# Designing an antibody against a bacterial transcription activator effector binding protein

A helix-borne tryptophan, with its broad indole ring, is the most distinctive residue of this site on a bacterial transcription activator effector binding protein. The site combines helical surface with loops, and mixes nonpolar side chains with polar and charged ones.

Target sequence: MDNFKIIGISTETTNESMVDIENLWGKFWGENIADKIPNKVGDEFYAVYTDYESDYTGKYTLIIGFPVTTLDNIPDGFVGREIFVGKAKKYISKGKMPEAIIKTWTEIWQDAQLKRAYRADVTVHGQKYFDGDNAEIETYISIID

Starting antibody Fv: VH: QVQLVQSGAEVKKPGSSVKVSCKASGYNFNKYFIHWVRQAPGQGLEWMGWIVASTGKTQYNEKFKGRVTITADKSTSTAYMELSSLRSEDTAVYYCARFTLDSGYWGQGTTVTVSS VL: DIQMTQSPSSLSASVGDRVTITCKASQNIYFILAWYQQKPGKAPKSLISSASDLASGVPSRFSGSGSGTDFTLTISSLQPEDFATYFCQQGFLITATFGQGTKVEIK

Predicted starting complex, target first:
């Protein structure tokens, strides 16, 4: 997966609770964050998991936002980052959300042979995300070369 | 088919240690976590910790941290749980288990009796 | 820590009865909940995974439902071989926790 720039809203959290993640998504939809992000590359919104303190058992940063052409105009209260994923394993989540993506993450966490690099991991939400019981999204997990 | 076969029953004195083995077969041992769970007589199931067989990474229930050590031997597809400084309240059946989204597989259990 | 509260702790029922056991999580675990059956002197046996998926070889009288924090195991017509203790288990996130168990006694 190629490097990209993202502008979005963020939280620091752990996988010991979903509260921070649920609150960040609530803010993303409830405050119309998509309309406030300048210079979007396209219509797909990204969830980026980065700044891993260690591995999936430790702290990390979640960013919800859009890929952008520049980081020059970051609105107040937003973050901007350059994201490096590199070599990645692609997962496809199919079905009703959020159940489909939760199933994918549970499978990732339970795969003891997956050699994760913990550079950055990304879920891409395109038009198929809105297809209800037939929704489809892609998750890219950075892996060791 | 997935099987987890544990070592036999043990009788121990207070202050000693016990090491229980769990031999896995019928699946790729390195792909999954092995959990250890105990059950005191007439009581519920109590999670003790897990190991990632491929890396040796562990996580322990805080109640047992400092007394429990979980290890794995990839060459024999065997996990081990060692509990030290045994007390009478450690009398229980000890299980190894493999938990996934699709199923939970359990060893047959190992009875450990701690008595003076 | 995710705490699992299971109820009732015990019940007595007759063959043919519909039995309902509930399990409540202290936080949202979506659908990542399993049910186990344990007979005296035996290891737990998988009944239900992912809240509602029947494990291989489990009779269709067993069913699971629920999502989020509230989950139910139902036995539609209790049989003599269903005398056992039933446990829920959350497998969400990086740790596992169990309900306290429900002992089902045949009356």

Residues are numbered sequentially along each chain, not by an antibody scheme. All structures and outcomes were computed, and none was checked by experiment. Each variant was built on and compared with the template, the best design up to that point.

## Heavy Q59I

Heavy Q59I was predicted to boost binding greatly. In CDR-H2, Gln59 had made no steady contact, whereas isoleucine packed against target Thr57. Heavy Trp50 and Lys57 also engaged that threonine, although heavy Asn28 and Asn30 lost target Gln113. The branched hydrocarbon probably suited threonine's methyl group and helped seat the loop. This variant became the template.

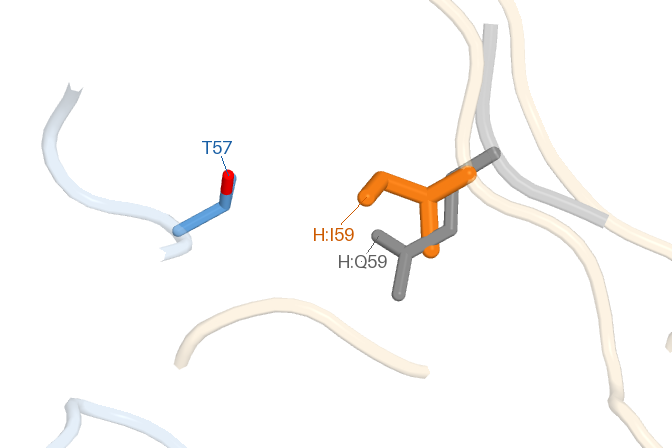
Heavy Q59I beside target Thr57, with the old side chain gray, the new one orange and target residues blue. In every panel, a dashed line is a polar contact in that particular model; the discussion ignores those that don't recur across predictions.

## Light Q27N, Y30V and L93S

With light Q27N, Y30V and L93S, the design ranked far worse and could not be placed reliably on the target. In the template, Gln27 had hydrogen-bonded to target Ser17; Tyr30 had bonded to Glu22 and lain against Met18, Pro98 and Ile102; and Leu93 had touched Asn15, Ser17, Met18 and Trp109. All three side chains shrank together, so none could be blamed individually.

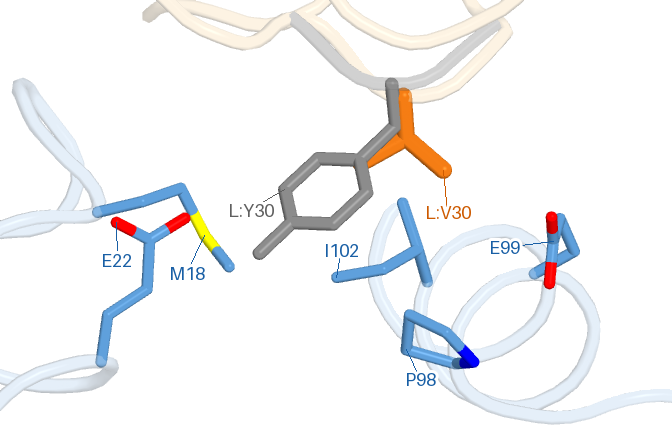
Light Y30V with target Met18, Glu22, Pro98, Glu99 and Ile102.

## Heavy F33I, S54I and K57Y

Combining heavy F33I, S54I and K57Y was predicted to diminish binding sharply, and the binding geometry became uncertain. Phe33 had rested on target Gln110 and Ala112, Ser54 had hydrogen-bonded to the Ala112 backbone, and Lys57 had paired with Asp55 and bonded to Thr57. Isoleucine lacks serine's hydroxyl and tyrosine lacks lysine's charge, so lost polar pairing may have contributed.

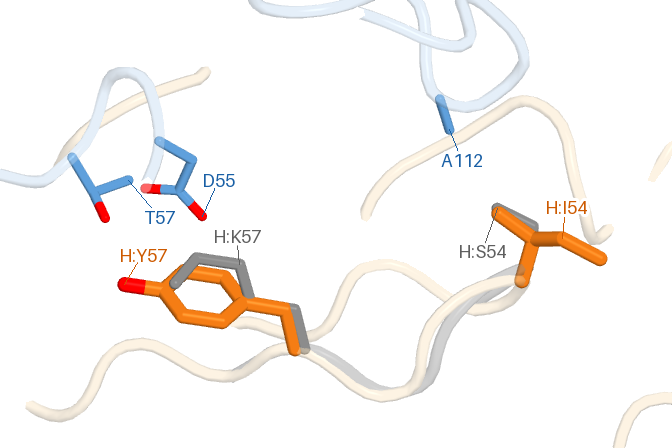
Heavy K57Y and S54I laid onto the template's pose, with target Asp55, Thr57 and Ala112.

## Light L93S

On its own, light L93S ranked worse. The CDR-L3 leucine had packed against target Asn15, Ser17, Met18 and Trp109, but serine only grazed Asn15 and Glu16. Neighboring light Ile94 also lost Asn15. In this template, the small polar side chain apparently gave up useful packing with nothing to offset it.

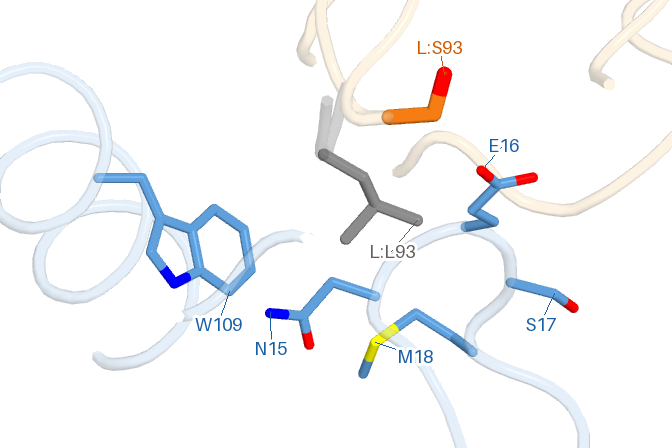
Light L93S with target Asn15, Glu16, Ser17, Met18 and Trp109.

## Heavy F33Y and K57D, light F92Y

Heavy F33Y and K57D with light F92Y diminished predicted binding. Both tyrosines found hydrogen bonds: heavy Tyr33 to target Tyr56 and the Trp109 backbone, light Tyr92 to the Asn15 backbone. Heavy Asp57, however, lost lysine's hold on target Asp55 and Thr57, and heavy Leu101 lost its backbone bond to Gln110. Placing an acid near Asp55 was a plausible cost, though it was not tested alone.

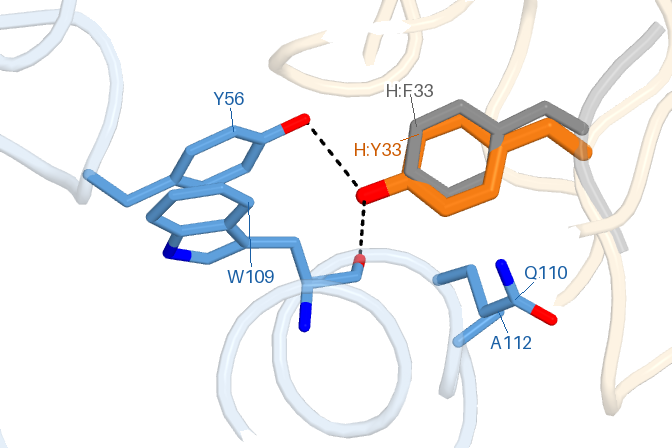
Heavy F33Y with target Tyr56, Trp109, Gln110 and Ala112.

## Heavy K31E

Heavy K31E left the ranking about the same, and the template was retained. Like lysine, glutamate at this CDR-H1 position leaned on target Gln113. The backbone hydrogen bond to Ala112 disappeared, while light Ile94 gained contact with target Tyr56. Charge seemed to matter little here.

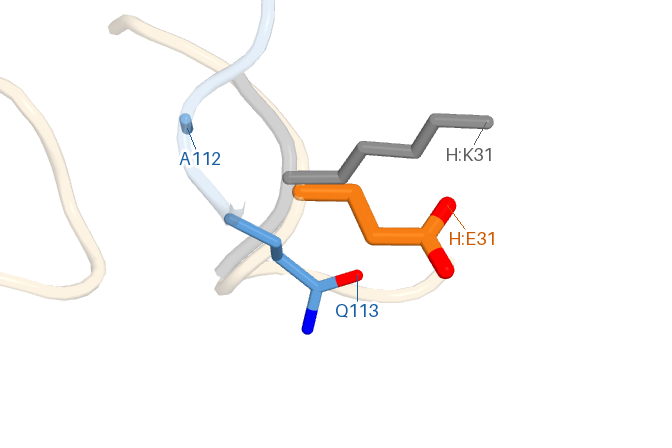
Heavy K31E with target Ala112 and Gln113.

## Heavy V52L, light Y30E and F31S

The variant carrying heavy V52L with light Y30E and F31S ranked far worse, yielding no dependable model of the complex. Heavy Val52 had touched target Ala112, while the two CDR-L1 rings had covered Met18, Pro98, Glu99, Ile102 and Lys103. Glutamate and serine probably matched that partly nonpolar surface poorly, and target Glu22 and Glu99 could have repelled the new acid. The share due to V52L remained unknown.

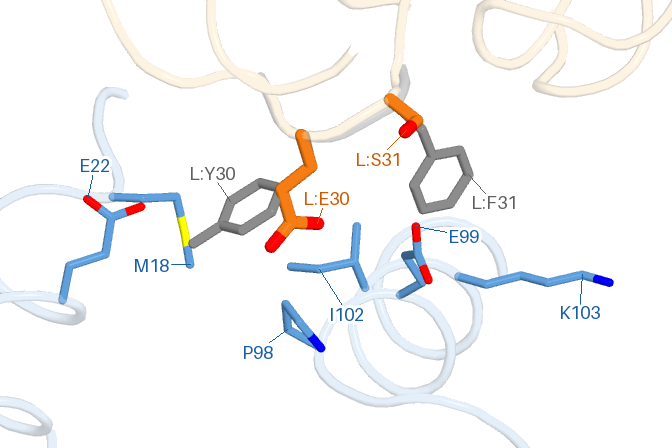
Light Y30E and F31S laid onto the template's pose, with target Met18, Glu22, Pro98, Glu99, Ile102 and Lys103.

## Heavy Y32G

Heavy Y32G was predicted to diminish binding. Tyrosine and glycine alike only brushed target Ala112, so direct contact did not explain the result. Heavy Phe33 shifted its packing from Ala112 to Trp109, and heavy Leu101 lost its backbone bond to Gln110. The ring may have braced the surrounding loops, which flexible glycine could not do.

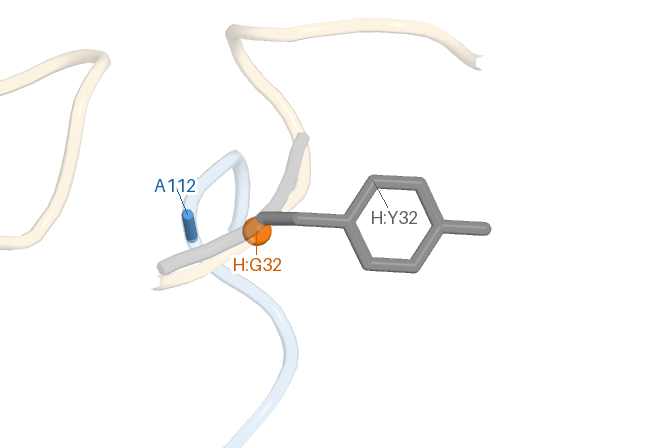
Heavy Y32G beside target Ala112.

## Heavy F99L, light F31L and L93S

Together, heavy F99L and light F31L and L93S ranked better. Heavy Leu99 just reached target Gln110, where phenylalanine had had no steady partner. Light Leu31 kept Glu99 and Lys103 but released Ile102, and light Ser93 merely skimmed Trp109.

Elsewhere, heavy Phe33 gained target Trp109, heavy Leu101 gained Glu107 and light Ile32 gained Lys103, suggesting that the antibody had settled differently against the helix. Since L93S alone had ranked worse, its companions presumably offset or changed its effect. All three were carried forward.

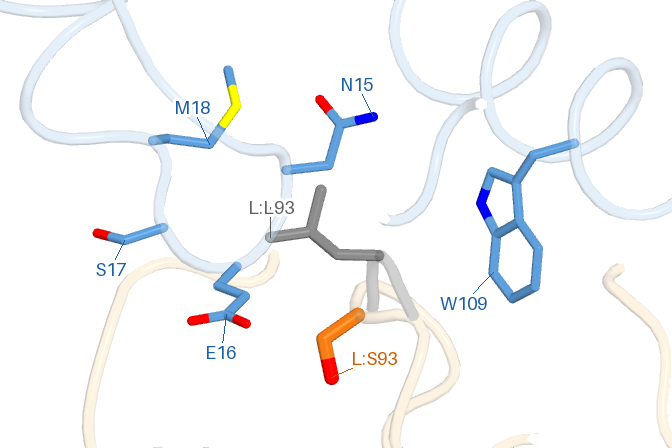
Light L93S with target Asn15, Glu16, Ser17, Met18 and Trp109.

## Heavy I34M, light Y30V and I94V

Predicted binding was boosted by heavy I34M with light Y30V and I94V. Neither residue at heavy 34 made steady target contact. Light Val30 gave up target Met18 and the hydrogen bond to Glu22, packing instead on Pro98, Glu99 and Ile102. Light Val94 kept Tyr56 and exchanged Thr57 for Trp109, while heavy Phe33 gained Tyr56.

Compact nonpolar side chains may have fitted these surfaces more snugly, although no substitution could be credited separately. Y30V, earlier part of a much poorer variant, was evidently acceptable in this setting. All three entered the template.

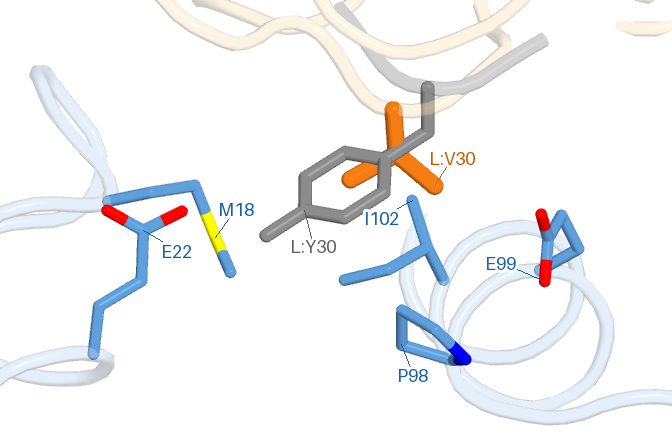
Light Y30V with target Met18, Glu22, Pro98, Glu99 and Ile102.

## Heavy N28G

Heavy N28G made little difference to predicted binding and was not adopted. Glycine removed this CDR-H1 residue's hydrogen bond to target Gln113. The bond was probably worth little, as is common where water can substitute for either partner.

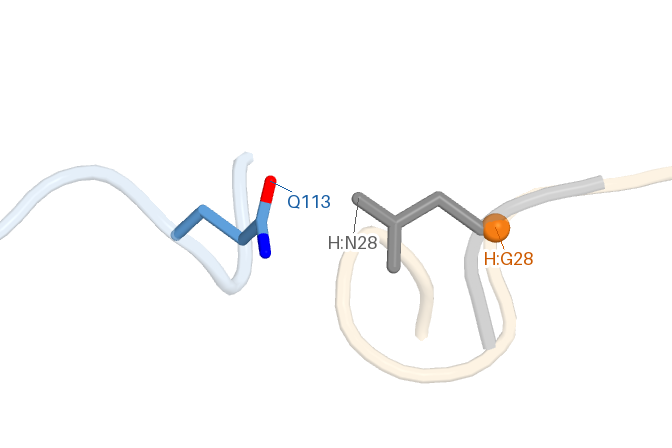
Heavy N28G beside target Gln113.

## Light S50L

Light S50L ranked worse. In CDR-L2, serine had scarcely reached target Lys103, whereas leucine packed against it. Lys103 then lost its salt bridge with light Asp53 and its contact with heavy Leu101, and heavy Asn28 lost its bond to Gln113. The added bulk seemed to displace better partners.

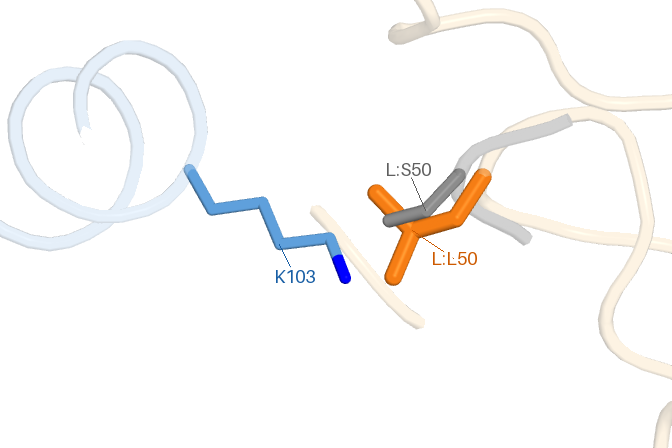
Light S50L beside target Lys103.

## Heavy F33I, W50K and L101W

A large drop in predicted binding followed heavy F33I, W50K and L101W. Trp101 preserved leucine's contacts with target Lys103, Thr106, Glu107 and Gln110. By contrast, Ile33 only grazed Gln110, abandoning Tyr56, Trp109 and Ala112, and Lys50 lost tryptophan's contact with Tyr56. Heavy Lys57 also let go of target Thr57. Removing the two aromatic rings was the likeliest cause, though the substitutions were not separated.

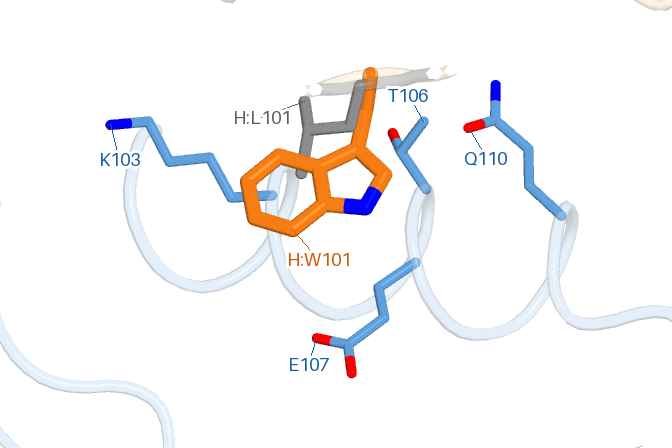
Heavy L101W with target Lys103, Thr106, Glu107 and Gln110.

## Heavy Y32F and V52W, light I32N

Heavy Y32F and V52W plus light I32N ranked far worse, with no trustworthy placement on the target. Heavy Val52 had packed on target Ala112, which heavy Tyr32 only brushed, and light Ile32 had lain against Ile102, Lys103 and Thr106. Tryptophan may have crowded the alanine, or asparagine may have spoiled nonpolar packing on the helix.

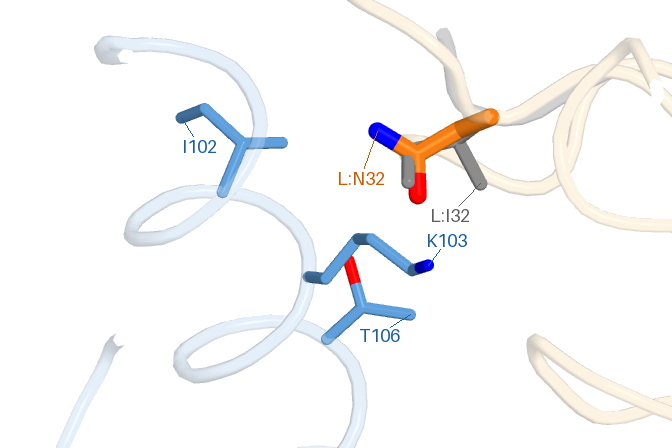
Light I32N laid onto the template's pose, with target Ile102, Lys103 and Thr106.

## The final design

The best design carried heavy I34M, Q59I and F99L, and light Y30V, F31L, L93S and I94V. It ranked far better than the starting antibody, and its interface was modelled with confidence.

Final sequence: VH: QVQLVQSGAEVKKPGSSVKVSCKASGYNFNKYFMHWVRQAPGQGLEWMGWIVASTGKTIYNEKFKGRVTITADKSTSTAYMELSSLRSEDTAVYYCARLTLDSGYWGQGTTVTVSS VL: DIQMTQSPSSLSASVGDRVTITCKASQNIVLILAWYQQKPGKAPKSLISSASDLASGVPSRFSGSGSGTDFTLTISSLQPEDFATYFCQQGFSVTATFGQGTKVEIK

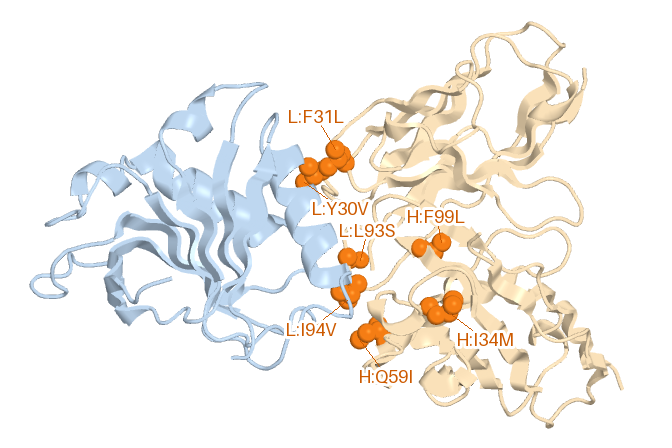
The final complex, with the target pale blue, the antibody pale orange and side chains that differ from the start as orange spheres.

## What the target wants

The predictions most clearly favored isoleucine at heavy 59, against target Thr57. They also supported aromatic rings at heavy 33 and 50 with a small nonpolar residue at light 94, together covering target Tyr56 and Trp109. Along the helical surface from Pro98 to Glu107, the favored design used aliphatic side chains at light 30, 31 and 32 and heavy 101, with light Phe92 against Met18 and Ile102. Most of these preferences were inferred from combined substitutions.

Among polar partners, the predictions favored keeping heavy Lys57 at target Asp55, heavy Ser54 at the Ala112 backbone, light Gln27 at Ser17 and light Asp53 at Lys103. Heavy 28 and 31, near target Gln113, tolerated the changes tried.

They disfavored glycine at heavy 32, leucine at light 50 and serine at light 93 without accompanying changes. More tentatively, they argued against enlarging heavy 52, putting an acid at heavy 57, or making light 30 to 32 acidic or strongly polar.